How does a binder grip a surface where oily side chains lie next to charged ones? Covering the oily parts pays, but a charge stripped of its water needs a new partner. That is the problem posed by this site on DCY57_09190, a UPF0301 protein from Bacteroidota, where leucines and phenylalanines share space with glutamates.

The target sequence is: MIKDHLQLKAGALLISPPMQWDPNFRRTVVFLCEHSDSGSFGLILNRPLSLVMEQVFEDMEGFGEEIRWGGPVQPETLHFLHRIPEIITGGDEVLPGIFWGGDFEMLKAGVRTKQVHSEDVRFFLGYSGWSTGQLSGEIEEGGWIVSESNPHTIFETSESALWRESLLQKGGSYAVLANFPDHPTLN

The starting binder, a 125-residue nanobody, is: QVQLVESGGGSVQAGGSLRLSCAASGQTSRILKLGWFRQAPGKEREGVAALRTSDGSTYYADSVKGRFTVSLDNAKNTVYLQMNSLKPEDTALYYCAATATILVQGTPVDTYLYWGQGTQVTVSA

Folding the sequences together gives this model.
Amino acid sequence: MIKDHLQLKAGALLISPPMQWDPNFRRTVVFLCEHSDSGSFGLILNRPLSLVMEQVFEDMEGFGEEIRWGGPVQPETLHFLHRIPEIITGGDEVLPGIFWGGDFEMLKAGVRTKQVHSEDVRFFLGYSGWSTGQLSGEIEEGGWIVSESNPHTIFETSESALWRESLLQKGGSYAVLANFPDHPTLN
Amino acid sequence: QVQLVESGGGSVQAGGSLRLSCAASGQTSRILKLGWFRQAPGKEREGVAALRTSDGSTYYADSVKGRFTVSLDNAKNTVYLQMNSLKPEDTALYYCAATATILVQGTPVDTYLYWGQGTQVTVSA
Repeated sequence: MIKDHLQLKAGALLISPPMQWDPNFRRTVVFLCEHSDSGSFGLILNRPLSLVMEQVFEDMEGFGEEIRWGGPVQPETLHFLHRIPEIITGGDEVLPGIFWGGDFEMLKAGVRTKQVHSEDVRFFLGYSGWSTGQLSGEIEEGGWIVSESNPHTIFETSESALWRESLLQKGGSYAVLANFPDHPTLN
Repeated sequence: QVQLVESGGGSVQAGGSLRLSCAASGQTSRILKLGWFRQAPGKEREGVAALRTSDGSTYYADSVKGRFTVSLDNAKNTVYLQMNSLKPEDTALYYCAATATILVQGTPVDTYLYWGQGTQVTVSA
């Protein structure tokens, strides 16, 4: 029996179905940082910007972790996820071991002292937002496939594999969707 | 949100001149600085010249002062780098870059966020 009604909550993954035509979200996996009466806040995990942290911040020389496009809202606002609360405090624990935000000065200090490594943090410009009831409605219309998340998905799965692997891990009929071809030039 | 396209690179003999162009498109009204950077093989990328859009102030690396001139054509949203008295040491891939303001926990940080693909300049002895 397939579980088709996973409860929507912070820490969920939103996987775009292969028929998604919105260019902002085609072939994307979104990590849901917040889901409340006020709406929802998510970060696209698999849209890199060809930009690295040391290019943006002078005091992070040698730290080449890339920056991702988190979504179309406030596209010049920086967000980050991490798994090192012993070094970076002040963030929100979205799931056990996954933190959203925190003290950015502690992050920079940890980079300088080599306590923060690329695999422990993920950076985003902009975010994906939904108003009250909007995300639930989009899910009911088949606009998103909801799945569970874990630290491996966030910090270890390659961006190029993430969409396909998330569908395969969901299994069942969703595994069939993972084989749907992606040919941007053919549309 | 800003796209930068460089042109004008090429090969030239030492002592010669080249003029690089960088056309900016998109949300260009928010750009505070436009800069030229270069990267020679095996070396780190370095700043060459920059121009502040608000008052036209210019800045140059010591290695190019007096030889290179940066300028802006506001009507065309195009920044130029005039390179005179070229030396073999000027051989590099030249990039145009534009700043944006990033918000980090509400604090503005100005940084070169947008970059072109680069144009090659080769100066033979």

Residues are numbered sequentially along each chain, not by an antibody scheme. Every structure and every effect on binding here is a computational prediction, and none has been measured.

Would a Val104→Tyr variant outcompete the starting design? This valine is in the binder's CDR3 loop and has no assignable contacts, since the starting design has no reliable docked position. No, it is predicted to lose. The variant also fails to settle on the target, so contacts cannot explain the difference, and valine stays.

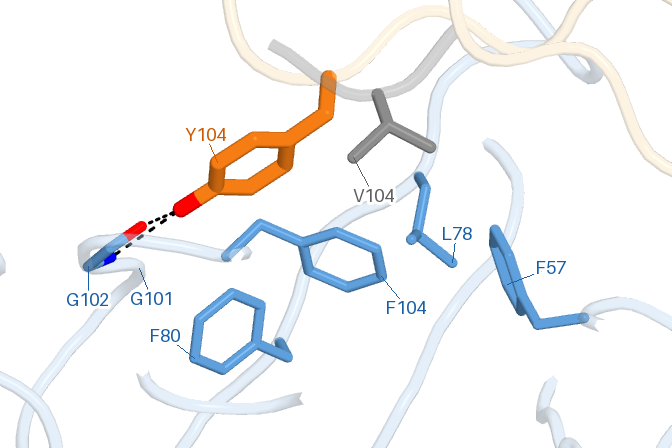
Binder Val104→Tyr near target Phe57, Leu78, Phe80 and Phe104, with the old side chain gray, the new one orange and target residues blue. The close-ups each come from a single predicted structure, whose polar contacts are dashed; the text goes by what most predictions agree on, which may be fewer bonds.

Is Val109→Tyr harmful or helpful? This CDR3 valine likewise has no known partners. Very helpful, the prediction says, and the variant becomes the best design so far. The binder now docks convincingly, with Tyr109 lying against target Phe57 and Phe104 and hydrogen bonding to Glu105. Tyrosine probably suits this spot because it offers a ring to the aromatic residues and a hydroxyl to the acid beside them.

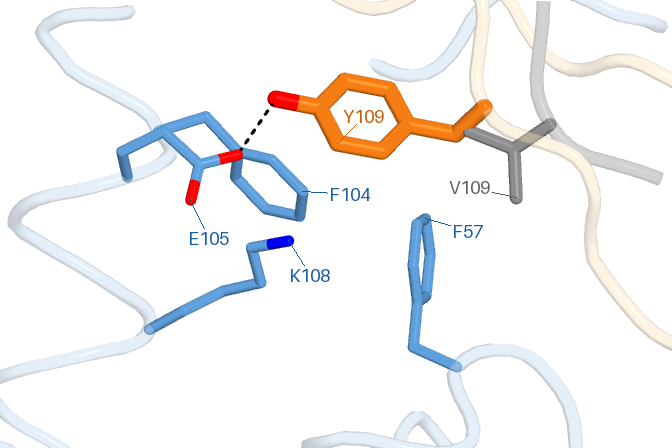
Binder Val109→Tyr with target Phe57, Phe104, Glu105 and Lys108.

Do Tyr109→Ser and Tyr112→Phe together give the target a stronger partner? Tyr109 makes the contacts just described, while Tyr112, also in CDR3, rests on target Glu58 and forms a backbone-to-backbone hydrogen bond with Val56. No, a far weaker one is predicted. The binder no longer has a dependable pose. Losing the ring at 109 is a plausible cause, but the lost hydroxyl at 112 could contribute.

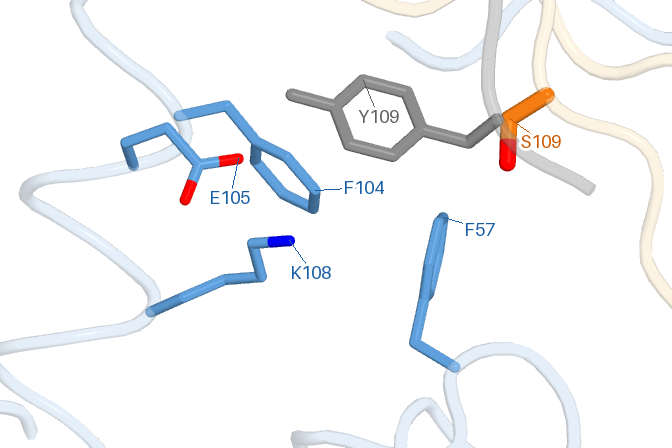
Binder Tyr109→Ser with target Phe57, Phe104, Glu105 and Lys108.

What's the verdict on Thr111→Phe with Tyr112→Leu? In CDR3, Thr111 sits against target Val56 and Phe57, and Tyr112 touches Val56 and Glu58. Strongly unfavorable: modelled binding is much weaker. Phe111 keeps the threonine's partners and also reaches target Ile67 and Leu125, while binder Ile102 picks up Glu76. Leu112 keeps the backbone bond and leans on Val56 but leaves Glu58, and binder Trp115 loses target Gln55. The bulky ring may shift the loop, or the leucine may be a poor replacement; the pair does not separate these.

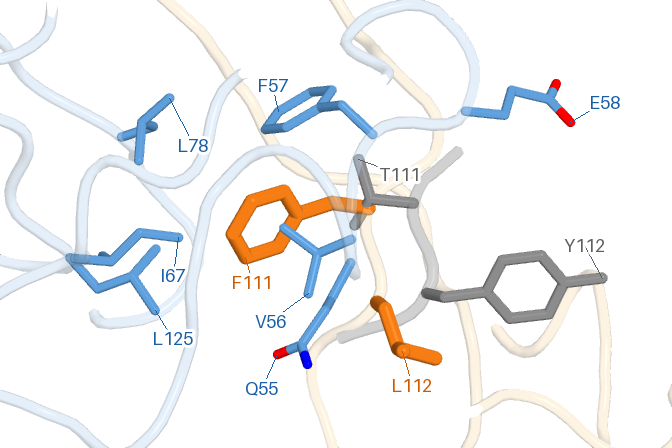
Binder Thr111→Phe and Tyr112→Leu with target Val56, Phe57, Glu58, Ile67 and Leu125.

Is binding lower or higher after Gln105→Ser? This CDR3 glutamine hydrogen bonds to the backbone of target Gly102. Neither; the computed result is essentially the same. Serine only grazes target Leu78 and Gly102, which suggests that the lost bond is worth little, perhaps because water can replace it. Glutamine stays.

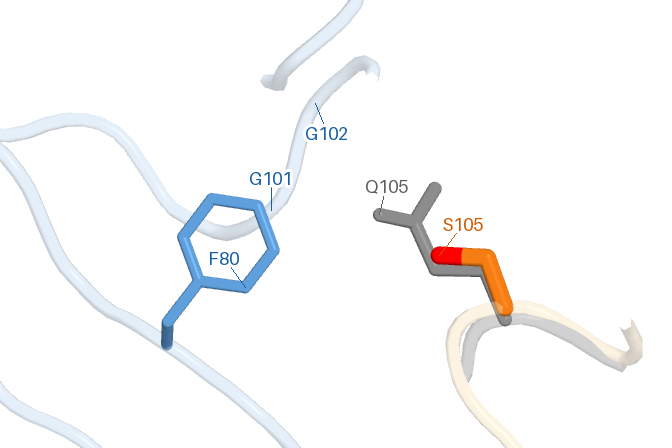
Binder Gln105→Ser with target Phe80, Gly101 and Gly102.

Does Tyr112→Trp make a better, worse or equivalent binder? The tyrosine lies on target Glu58, with its backbone bonded to that of Val56. A better one, by prediction, and it becomes the best design so far. Tryptophan keeps these contacts and adds a hydrogen bond to Glu58. Its broad ring can cover the glutamate's carbon chain while donating a bond from its NH, which likely explains the gain. The improvement comes even though binder Glu44 now sits near the like charge of target Glu54.

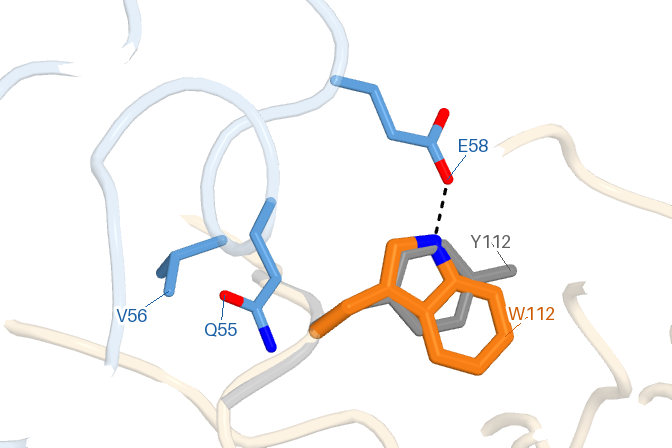
Binder Tyr112→Trp with target Gln55, Val56 and Glu58.

Would a Thr111→Asp variant outcompete the best design so far? The threonine nestles against target Val56 and Phe57. No, it is expected to lose badly. No trustworthy docking remains. Aspartate probably pays heavily for bringing a charge against nonpolar residues, and nearby target Glu58 may repel it too.

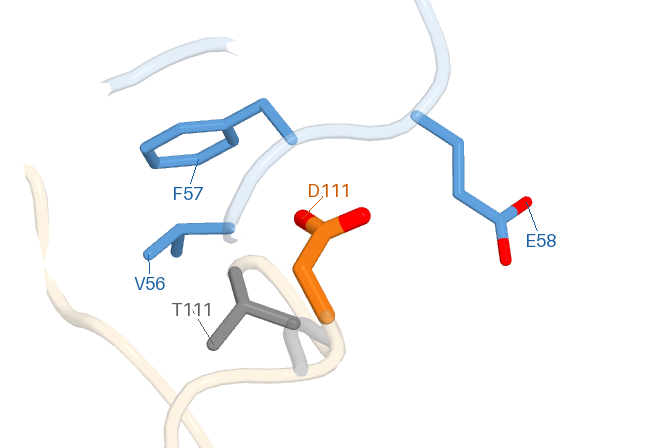
Binder Thr111→Asp with target Val56, Phe57 and Glu58.

Does Ile102→Arg help or harm? This CDR3 isoleucine contacts target Leu78 and Leu125. It does great harm, according to the prediction. The binder again loses its defined position. Although target Glu76 is close, a long, charged side chain seems a poor match for a spot lined by leucines.

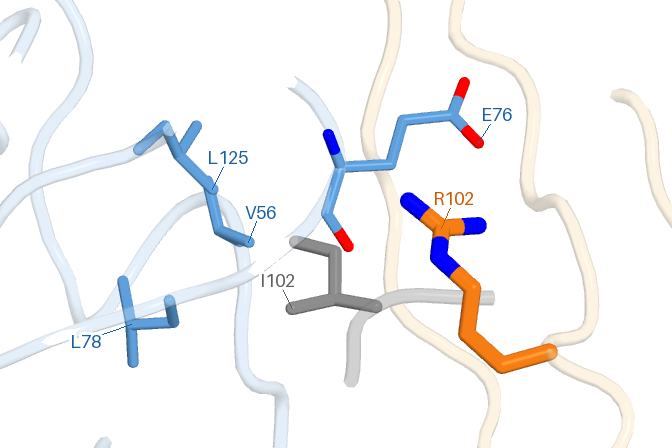
Binder Ile102→Arg, laid onto the earlier design's pose, with target Val56, Glu76, Leu78 and Leu125.

Does the target get a stronger partner from Ala100→Val with Ile102→Val? In CDR3, Ala100 just brushes target Glu76, while Ile102 meets Leu78 and Leu125. Yes, a stronger one is predicted, and both substitutions enter the best design so far. Val100 still only skims Glu76, and Val102 now touches Thr77 and Leu78. Binder Gln1, Leu103 and Gln105 gain contact with target Pro75, Thr77 and Gly101, respectively, and binder Glu44 is no longer close to target Glu54. The loop appears to seat more snugly, though neither valine can be credited alone.

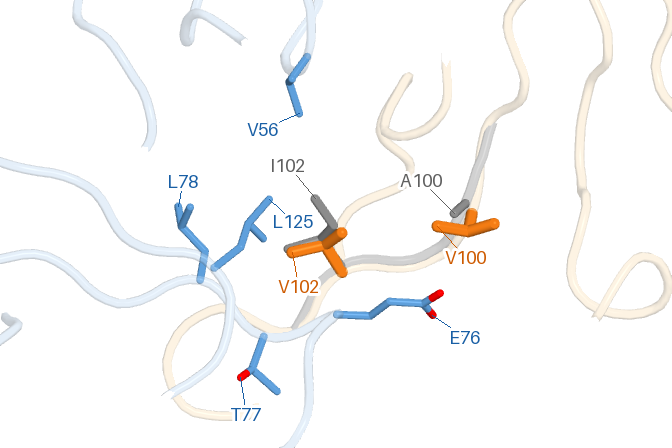
Binder Ala100→Val and Ile102→Val with target Glu76, Thr77, Leu78 and Leu125.

What's the binding verdict on Val104→Phe with Tyr109→Ser? Binder Val104 fits against target Leu78 and Phe104, and Tyr109 engages target Phe57, Phe104 and Glu105. Very unfavorable, with much weaker binding predicted. The complex has no reliable arrangement. Serine at 109 has now featured in two such collapses, which makes it a suspect, but a ring at 104 may also crowd the interface.

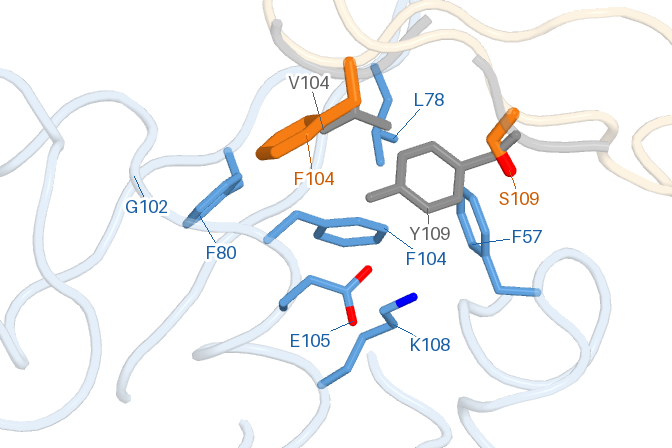
Binder Val104→Phe and Tyr109→Ser with target Phe57, Leu78, Phe104 and Glu105.

Is binding lower or higher after Gln105→Ser in the current design? The binder's glutamine now rests on target Gly101 as well as bonding to the Gly102 backbone. Neither; predicted binding is about level. Serine again makes only glancing contact with target Leu78 and Gly102. Glutamine is kept, but it seems to carry little of the load in either setting.

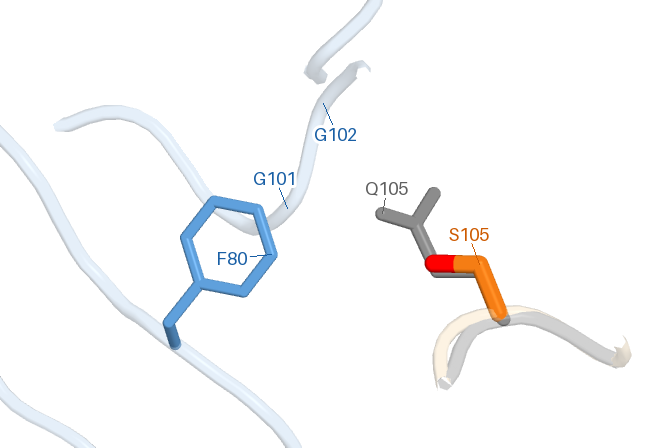
Binder Gln105→Ser in the updated design, with target Phe80, Gly101 and Gly102.

How does Lys33→Arg rate: better, worse or equivalent? This lysine, in the binder's CDR1, has no consistent contact with the target. Equivalent, as modelled. Arginine forms a salt bridge with target Glu58, but the cost of ordering a flexible side chain and displacing water may cancel the attraction. Lysine stays.

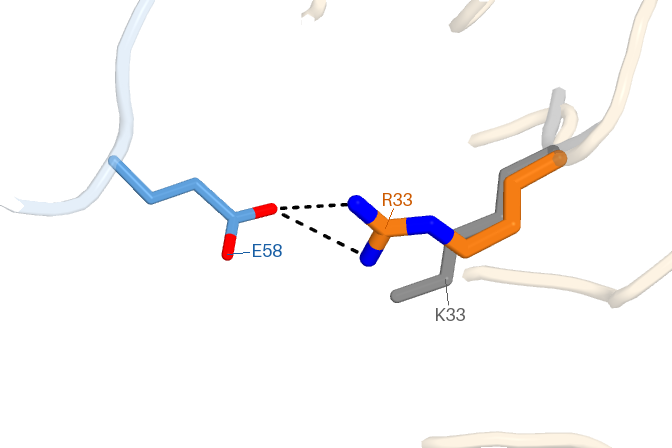
Binder Lys33→Arg with target Glu58.

Would Val104→Asp outcompete the best design so far? The binder's valine lies against target Leu78 and Phe104. No, it is predicted to fall far behind. The variant finds no convincing pose. Aspartate is close to valine in size, so the likely trouble is a charge pressed against a hydrophobic patch.

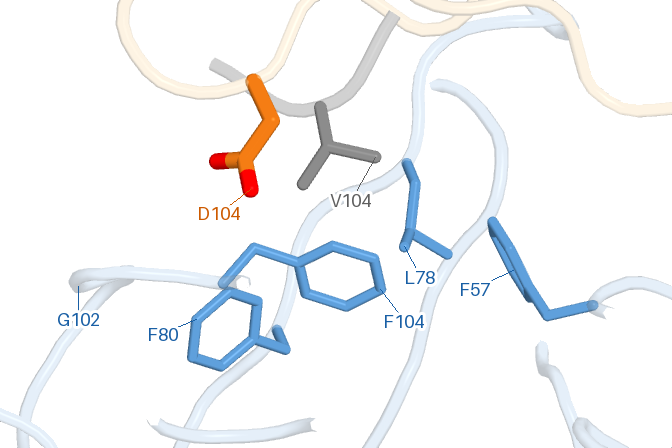
Binder Val104→Asp with target Phe57, Leu78, Phe80 and Phe104.

Is Trp112→Met harmful or helpful? The tryptophan covers target Glu58, hydrogen bonds to it, and pairs backbones with Val56. Harmful, the calculation suggests. Methionine keeps the backbone bond and still touches Glu58, but cannot hydrogen bond to it, and binder Leu113 loses contact with target Glu76. A flexible chain with no donor seems an incomplete substitute for the ring, so tryptophan stays.

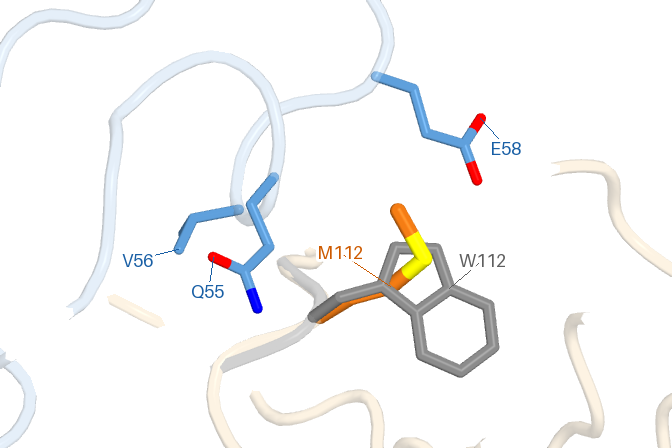
Binder Trp112→Met with target Gln55, Val56 and Glu58.

Does Tyr109→Leu give the target a stronger partner? The tyrosine sits on target Phe57 and Phe104 and bonds to Glu105. No, a weaker one is expected. Leucine still meets both phenylalanines, and binder Val104 gains contact with Phe57, but the bond to Glu105 is gone, as is the one from binder Gln105 to target Gly102. Hydrophobic bulk apparently suffices to hold the pose, while tyrosine's ring and hydroxyl add something more.

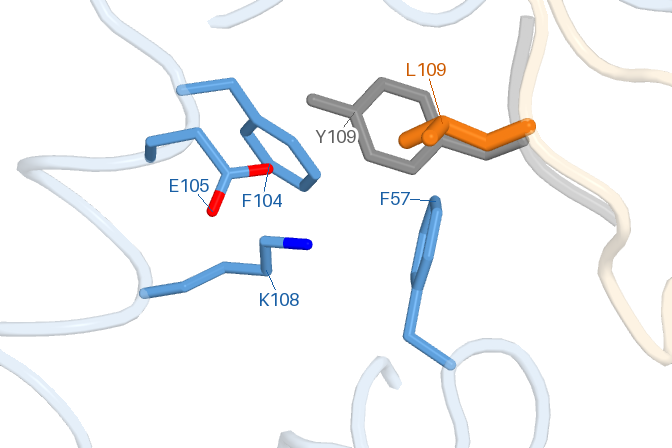
Binder Tyr109→Leu with target Phe57, Phe104, Glu105 and Lys108.

What's the verdict on Leu113→Asn? This CDR3 leucine presses against target Glu76 and Leu125. Strongly unfavorable: computed binding is far weaker. Asparagine makes only faint contact with target Leu51, Val56 and Leu125, and binder Gln105 slips off target Gly101. A polar amide probably cannot fill this largely oily space as leucine does.

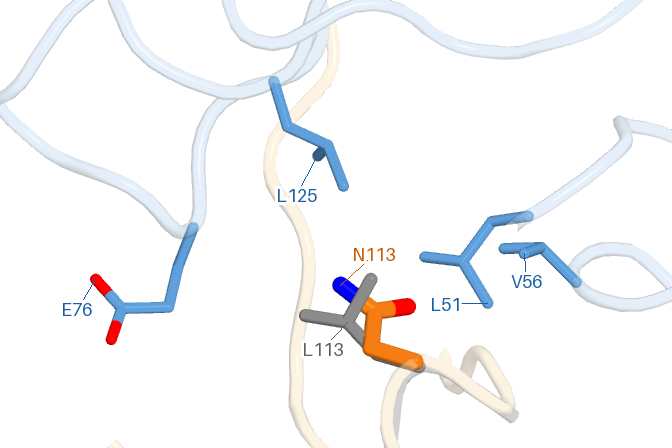
Binder Leu113→Asn with target Leu51, Val56, Glu76 and Leu125.

The best design overall carries Ala100→Val, Ile102→Val, Val109→Tyr and Tyr112→Trp. It has a confidently modelled interface and is predicted to bind far better than the start.

Its sequence is: QVQLVESGGGSVQAGGSLRLSCAASGQTSRILKLGWFRQAPGKEREGVAALRTSDGSTYYADSVKGRFTVSLDNAKNTVYLQMNSLKPEDTALYYCAATVTVLVQGTPYDTWLYWGQGTQVTVSA

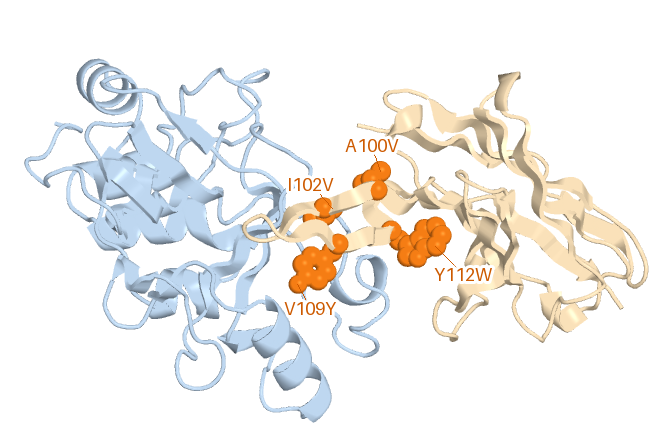
The final complex, with the target pale blue, the binder pale orange and the side chains that differ from the start as orange spheres.

So what does this target want? The predictions favor an interface carried by CDR3, with aromatic side chains that can also donate a hydrogen bond where a glutamate is in reach: Tyr109 for target Phe57, Phe104 and Glu105, and Trp112 for Glu58. Around target Val56, Phe57, Leu78 and Leu125, they favor modest, uncharged side chains: valine at binder positions 102 (introduced with Val100) and 104, threonine at 111 and leucine at 113.

Backbone hydrogen bonds run from binder Leu103 to target Glu76 and Leu78, and from binder Trp112 to target Val56. Binder Arg30 and Tyr114 also give target Glu76 polar partners, though none of the variants tests them or Leu103.

The predictions argue against charge at binder positions 102, 104 and 111, a polar amide at 113, and giving up the rings at 109 and 112. Bulky rings at 104 and 111 also look unpromising, on less direct evidence. The glutamine at 105 can be shortened and a salt bridge added at 33 with little predicted effect, so an extra contact matters less than matching each side chain to the surface it covers.